# Nanobody substitutions against a Cytobacillus FeS cluster biogenesis domain-containing protein

Target sequence: MSVMFTFTSEAIEAIQSFQKDETTPSYVRYRIANVCCNQMQYDLAMTASAMPQEKIINFNGVDVLYHPADLKYLEGTEIDYKDDGFFIRSPHPLVATF

Starting nanobody, numbered sequentially rather than by an antibody scheme: QVQLVESGGGLVQAGGSLRLSCAASGSSISNYDMGWYRQAPGKQRELVAVITTRGRLYYADSVEGRSTISSDNAKNTVYLQLSSLKPEDTAVYYCNAELYEPRVLIRLTIYWGQGTQVTVSS

Predicted starting complex, target first:
């Protein structure tokens, strides 16, 4: 049973490729940017520092930050990379905030 | 921002067919990957079908061969045609719209409709 989110090997390789540039921040932050009305908004972004409440998961050398309060929306999702872009797949998209 | 309203659900006998509609307002459906999901009692919401902004179609294995997703940009509406319905297809069917925006990596914005009930009797 997966209660956490996952990254495909393609996604990890893409992030590792970005991190070869010395100016690229060392963390990936996976967060819920907005949950309002009928809308849910996921962000995946590079960042240089963790916030005090964030947790870290290491995926094959890539440090991913998330906030525990977001976990109910993030768990079960999969981050993939194909066709020169990132995708986020949700097997259980929550709509509880309608 | 887009609003989505599903319709076309109801009670149908096994082997029957239904066409679900998702009427969009506030933005053109052509800007979004449009999808149908379903949620049976006590189960997680699962993908049924997607039509992407580029026009590619994806179907879950459970409905492949028995479903067709299509869009009508003039009516700003997405359809899901279900045929050869089984009791296992009983669920609330939700329409969604997904907007991917380039950022440092990616932002995904998902909009959901309120759902339409499909009940399949044996």
């Amino acid at each position: 049973m997966s209660v956490m989110f996952t990254f495909t090997s393609e996604a990890i390789e893409a992030i590792q490729s970005f991190q070869k540039d010395e100016t690229t921040p060392s963390y990936v932050r996976y967060r819920i940017a907005n949950v309002c009305c009928n809308q849910m908004q996921y962000d995946l972004a590079m960042t240089a520092s963790a916030m005090p409440q964030e947790k870290i998961i290491n995926f094959n050398g890539v440090d991913v930050l998330y906030h525990p309060a977001d976990l109910k929306y993030l768990e079960g999702t999969e981050i993939d990379y194909k066709d020169d872009g990132f995708f986020i797949r949700s097997p259980h998209p929550l709509v509880a905030t309608f | 921002q887009v609003q989505l309203v599903e319709s076309g659900g109801g009670l149908v006998q096994a082997g029957g067919s239904l066409r679900l509609s998702c009427a969009a307002s506030g933005s053109s459906i052509s800007n979004y990957d449009m999808g149908w999901y379903r949620q049976a009692p006590g189960k997680q919401r699962e993908l049924v079908a997607v039509i992407t902004t580029r026009g590619r179609l994806y179907y879950a294995d459970s409905v492949e061969g028995r479903s067709t997703i299509s869009s009508d940009n003039a009516k700003n509406t997405v359809y899901l045609q279900l045929s050869s319905l089984k009791p296992e297809d009983t669920a609330v069917y939700y329409c969604n719209a997904e907007l991917y925006e380039p950022r440092v990596l990616i932002r995904l914005t998902i909009y959901w409709g309120q759902g339409t009930q499909v009940t399949v009797s044996s």

All structures and changes in binding described here are computed, not measured.

## Thr109 to Ile, Ile110 to Val and Tyr111 to Phe

These substitutions lie in the binder's CDR3 loop. The starting design has no reliable pose, so the original contacts are unknown. Think of the combination as a predicted downgrade to binding. The variant also lacks a dependable pose, leaving the cause unclear, and the starting sequence remains the working design.

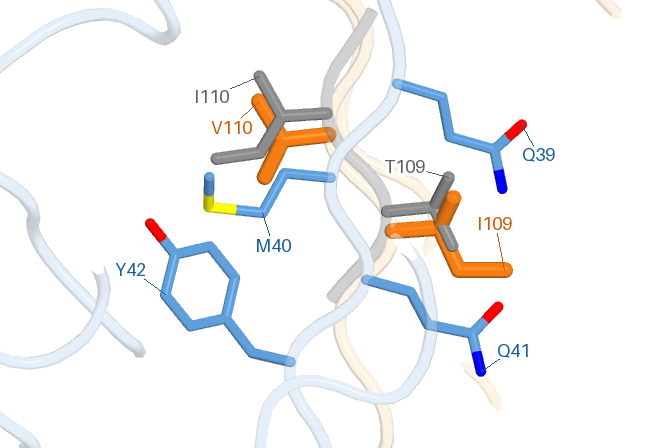
Ile110 to Val and Thr109 to Ile (old side chains gray, new orange), with target Gln39, Met40, Gln41 and Tyr42 in blue. These views use one predicted model apiece and draw its polar contacts as dashes; the discussion ignores those that don't recur across predictions.

## Ile110 to Thr

Ile110, still without assignable contacts, becomes smaller and more polar. As far as predicted binding goes, the substitution is detrimental. The variant cannot be placed reliably enough to show why and is dropped.

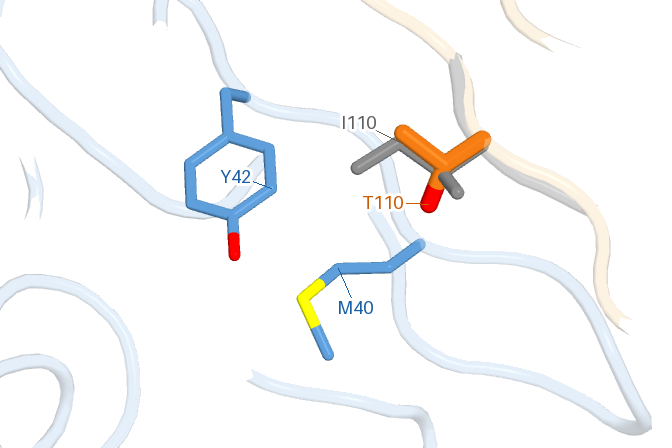
Ile110 to Thr, with target Met40 and Tyr42.

## Arg107 to Asn

This substitution removes a positive charge from CDR3, at a residue whose partners are undefined. Relative to the working design, it makes the modelled interaction weaker. No trustworthy pose emerges to explain this, and Arg107 stays.

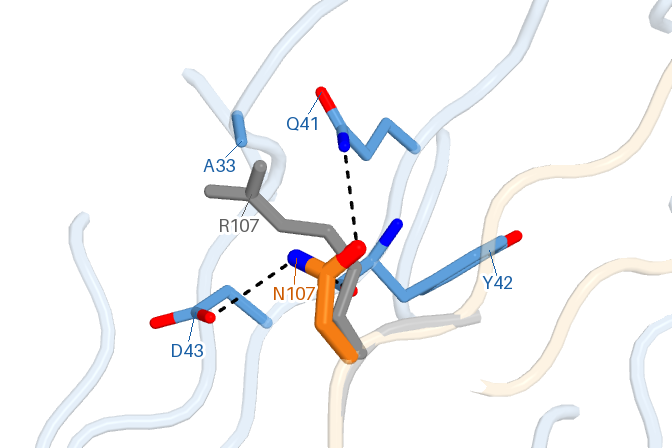
Arg107 to Asn, with target Ala33, Gln41, Tyr42 and Asp43.

## Ile106 to Thr

CDR3 residue Ile106 likewise has no established contacts. Threonine here: likely a better binder than the working design. A confident pose appears, with Thr106 forming a backbone hydrogen bond to target Leu44 and resting against Phe86. A smaller, polar side chain may let CDR3 settle alongside the target's strands. This variant becomes the working design.

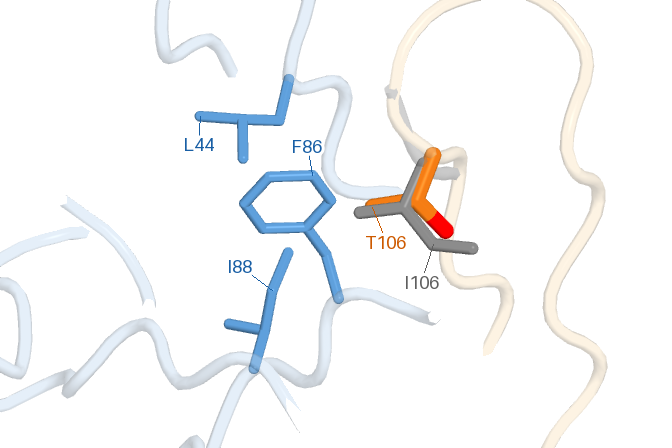
Ile106 to Thr, with target Leu44, Phe86 and Ile88.

## Tyr100 to Gln

Tyr100, in CDR3, lies against target Phe87 and hydrogen-bonds to the backbone of Ile88. Think of glutamine as a neutral substitution for predicted binding. Gln100 keeps both interactions and also touches Ile88, while binder Thr106 gains contact with target Leu44 and a hydrogen bond to the Phe86 backbone. An aromatic ring therefore seems dispensable when the hydrogen bond survives. The working design retains Tyr100.

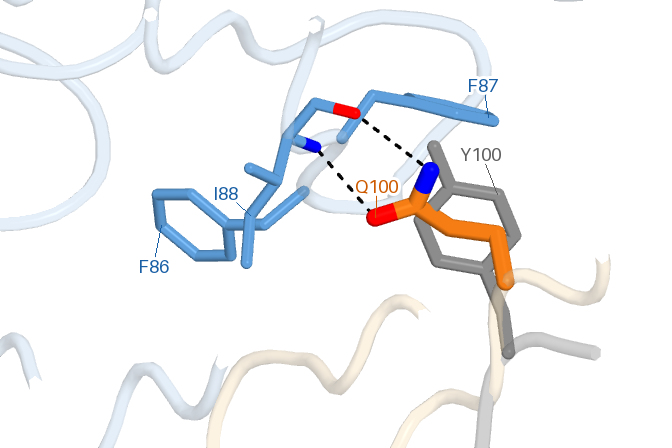
Tyr100 to Gln, with target Phe86, Phe87 and Ile88.

## Tyr100 to Val

Valine replaces the same tyrosine, the partner of target Phe87 and Ile88. For computed binding, this is strongly detrimental. The pose becomes uncertain, plausibly because a short, nonpolar side chain cannot supply the hydrogen bond. The variant is discarded.

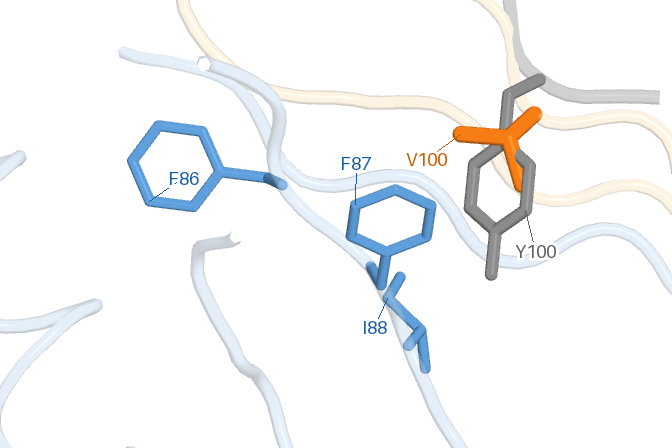
Tyr100 to Val, with target Phe86, Phe87 and Ile88.

## Arg56 to Leu, Leu105 to Ile and Leu108 to Ile

Arg56, in CDR2, makes no lasting contact. In CDR3, Leu105 nestles among target Phe18, Leu44, Ala45, Met46 and Phe86, and Leu108 against Tyr42 and Ile88. Their backbones bond to Leu44 and Tyr42, respectively. Relative to the working design, the substitutions make the predicted interaction much weaker. No reliable pose remains. Isoleucine's branching near the backbone may fit these sites poorly, but the three effects cannot be separated. None is kept.

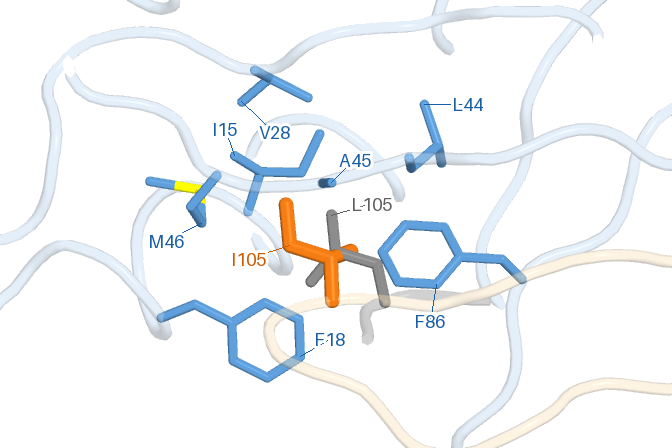
Leu105 to Ile, with target residues including Phe18, Leu44, Met46 and Phe86.

## Ile110 to Ser

In the working design, Ile110 leans on target Tyr42 and pairs its backbone with Met40. Serine here: likely a far poorer binder. The pose is no longer well defined, and Ile110 stays. Together with the earlier threonine result, this suggests that the position needs hydrophobic bulk against the tyrosine ring.

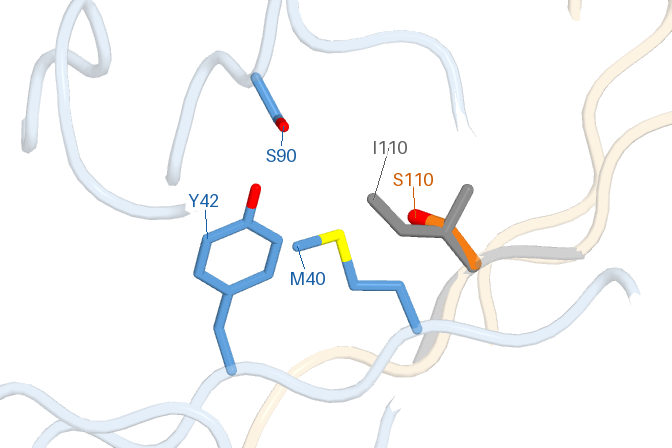
Ile110 to Ser, superimposed on the working design's pose, with target Met40, Tyr42 and Ser90.

## Tyr100 to Ile, Thr106 to Tyr and Ile110 to Ser

The original residues contact target Phe87 and Ile88 (Tyr100), Leu44 and Phe86 (Thr106), and Met40 and Tyr42 (Ile110). Think of this set as a major downgrade to expected binding. It yields no dependable pose and is dropped. Ser110 alone already has that effect, so little can be concluded about the other two.

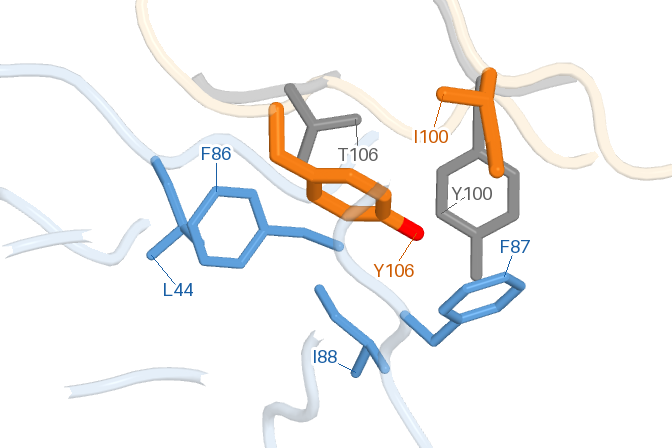
Thr106 to Tyr and Tyr100 to Ile, with target Leu44, Phe86, Phe87 and Ile88.

## Leu108 to Asn

Leu108, which sits against target Tyr42 and Ile88, becomes a polar residue of similar size. As far as modelled binding goes, this is highly detrimental. The variant cannot be placed with confidence, probably because an amide is a poor match for that hydrophobic surface. Leucine stays.

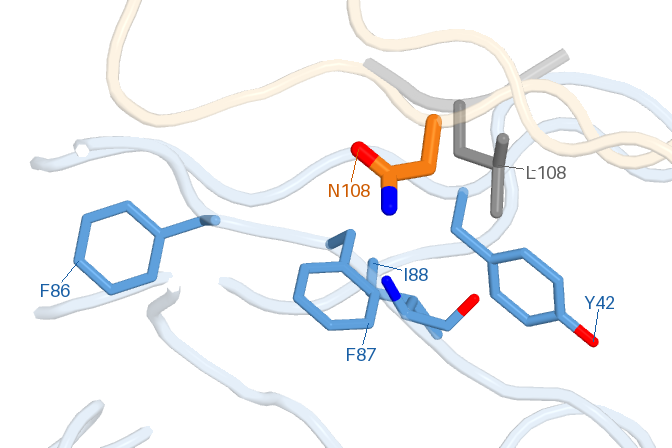
Leu108 to Asn, with target Tyr42, Phe86, Phe87 and Ile88.

## Thr106 to Tyr

This variant changes only Thr106, which touches target Phe86 and bonds through its backbone to Leu44. Compared with the working design, the predicted interaction is much weaker. The defined pose disappears, and threonine is retained. Both tyrosine and the original isoleucine are larger than threonine, suggesting limited room here.

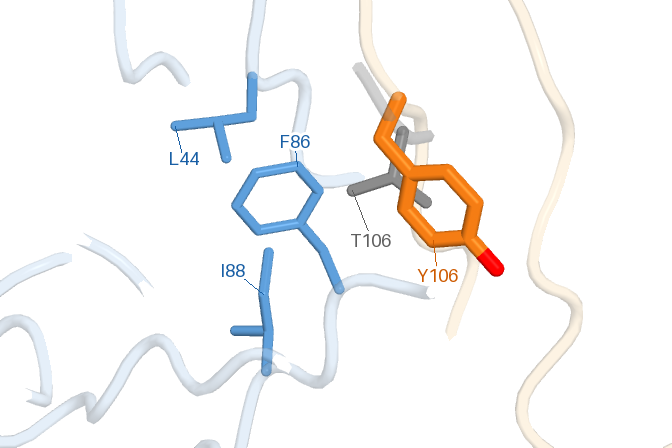
Thr106 to Tyr, with target Leu44, Phe86 and Ile88.

## Tyr58 to Leu

Tyr58, in CDR2, has no persistent contact with the target. Leucine here: likely a better binder than the working design. Leu58 makes no stable contact either, although binder Thr106 now presses against target Leu44. The contacts do not clearly explain the gain, which may be indirect. This variant becomes the working design.

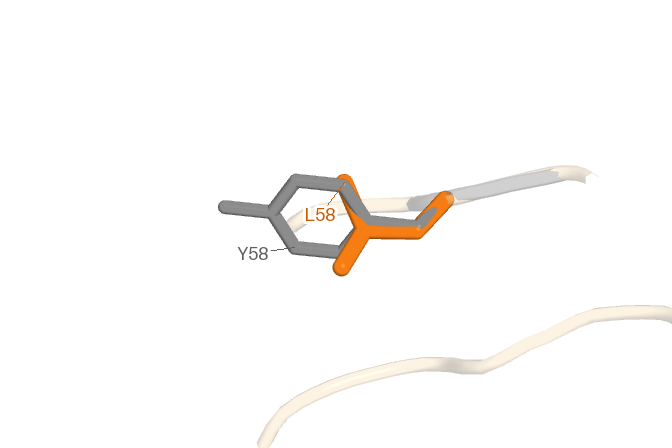
Tyr58 to Leu, with the earlier binder superimposed on the variant's pose and no target residue near enough to draw.

## Leu108 to Gly

Glycine removes the side chain that meets target Tyr42 and Ile88. Think of it as a large downgrade to predicted binding. No reliable pose is found, and Leu108 stays. Glycine, like asparagine, could still pair its backbone with Tyr42, so hydrophobic packing appears necessary too. Added flexibility may also contribute.

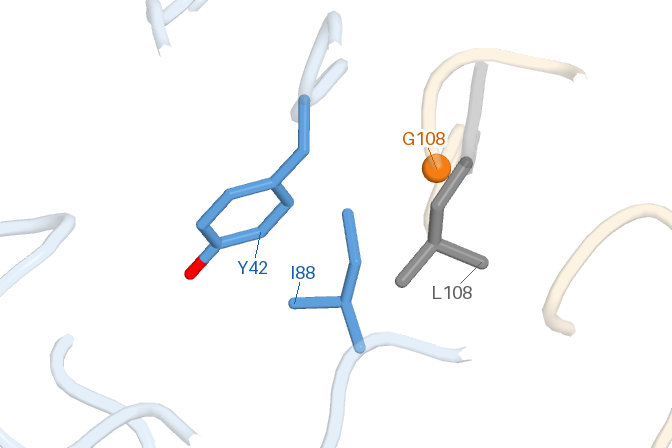
Leu108 to Gly, overlaid on the working design's pose, with target Tyr42 and Ile88.

## Tyr100 to His, Val104 to Asn and Tyr111 to Phe

In CDR3, Tyr100 engages target Phe87 and Ile88, Val104 touches Met46, and Tyr111 both packs against and hydrogen-bonds to Gln39. For computed binding, the combination is strongly beneficial.

His100 preserves the Phe87 contact and the bond to the Ile88 backbone. Asn104 touches target Ala45 and Met46 and adds a hydrogen bond to the Met46 backbone. Phe111 keeps only the packing on Gln39. Elsewhere, binder Thr106 gains a bond to the target's Phe86 backbone, Leu105 loses contact with target Val28, and Trp112 loses a hydrogen bond to target Asn38. The added backbone bonds may anchor CDR3, but no single substitution can be credited. All three enter the working design.

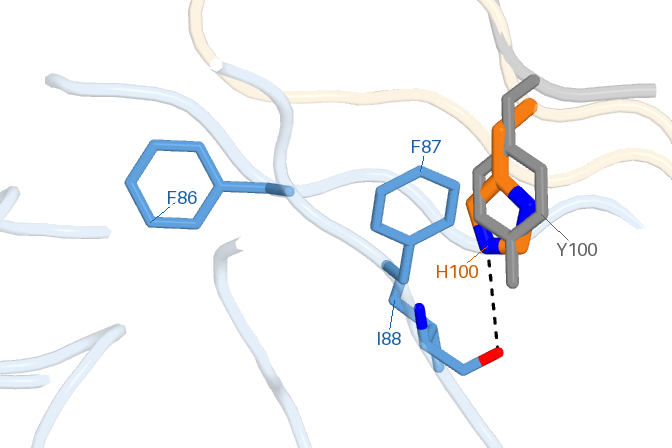
Tyr100 to His, with target Phe86, Phe87 and Ile88.

## Arg107 to Ile

Arg107 forms a salt bridge with target Asp43, while lying near the similarly charged Arg31. Relative to the working design, isoleucine makes the expected interaction much weaker. Ile107 touches only target Gln41. Binder Trp112 regains its bond to Asn38, but framework residues Tyr37, Gln44 and Arg45 lose contacts with target His92 and Pro93. As asparagine also fared worse, the salt bridge probably outweighs any repulsion. Arg107 stays.

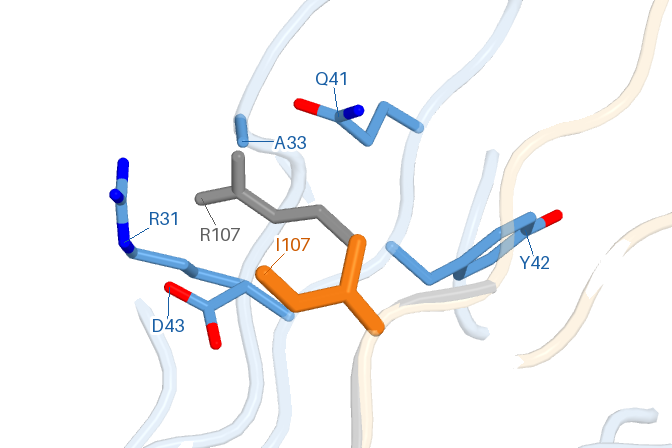
Arg107 to Ile, with target Arg31, Gln41 and Asp43 among the residues drawn.

## Asn104 to Arg, Leu108 to Ala and Ile110 to Thr

Asn104 bonds to the target's Met46 backbone, while Leu108 and Ile110 both rest on Tyr42. These substitutions together: likely a far poorer binder than the working design. The pose becomes unreliable, and none is kept. Lost hydrophobic packing would fit the earlier results at binder positions 108 and 110, though arginine's effect is not isolated.

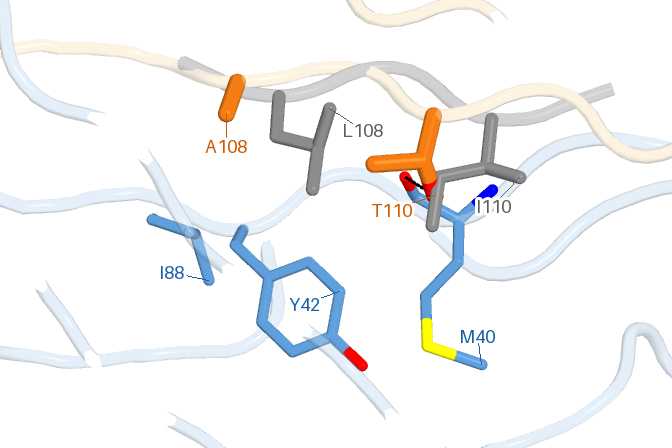
Leu108 to Ala and Ile110 to Thr, with target Met40, Tyr42 and Ile88.

## His100 to Trp

His100 touches target Phe87 and hydrogen-bonds to the Ile88 backbone. Think of tryptophan as a severe downgrade to predicted binding. Trp100 packs against both residues but loses the bond, perhaps because its larger ring misplaces the donor. Binder Trp112 recovers its bond to target Asn38, but Thr106 and Leu47 lose bonds to target Phe86 and Pro91, and Arg45 leaves target Val95. Histidine stays.

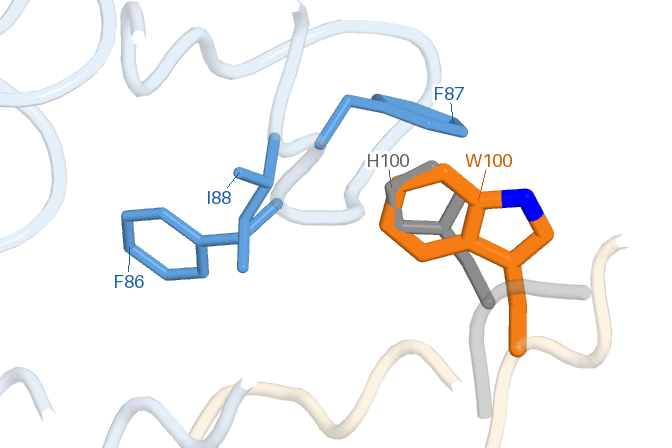
His100 to Trp, with target Phe86, Phe87 and Ile88.

## What the predictions favor

The best design carries Tyr58 to Leu, Tyr100 to His, Val104 to Asn, Ile106 to Thr and Tyr111 to Phe. It has a confident pose and far better predicted binding than the start.

Final sequence: QVQLVESGGGLVQAGGSLRLSCAASGSSISNYDMGWYRQAPGKQRELVAVITTRGRLLYADSVEGRSTISSDNAKNTVYLQLSSLKPEDTAVYYCNAELHEPRNLTRLTIFWGQGTQVTVSS

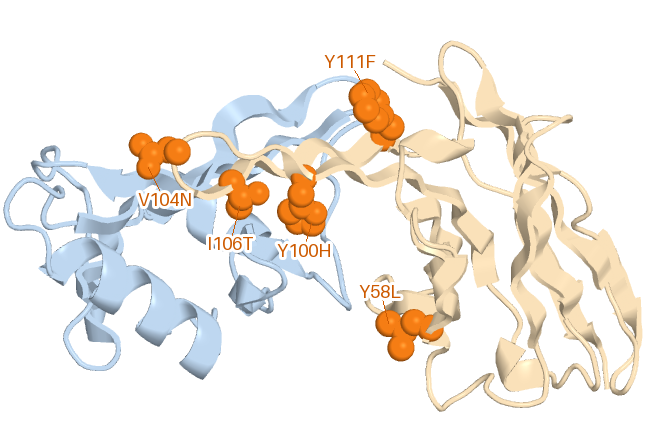
The final complex, with the target pale blue, the binder pale orange and substituted side chains as orange spheres.

The predictions favor a CDR3 that runs along the target's strand, pairing backbones with Met40, Tyr42 and Leu44. Binder framework residues 37, 44, 45, 47 and 112 add contacts with the target loop from Pro91 to Val95.

Within CDR3, the models favor hydrophobic Leu105, Leu108 and Ile110, a small, polar Thr106, and a positive Arg107 facing target Asp43. Position 100 suits a side chain that can hydrogen-bond to the target's Ile88 backbone, as histidine, tyrosine and glutamine do. Asn104 and Phe111 are supported only in combination with His100. The changes to avoid are small or polar residues at 108 and 110, bulk at 106, loss of charge at 107, and valine or tryptophan at 100.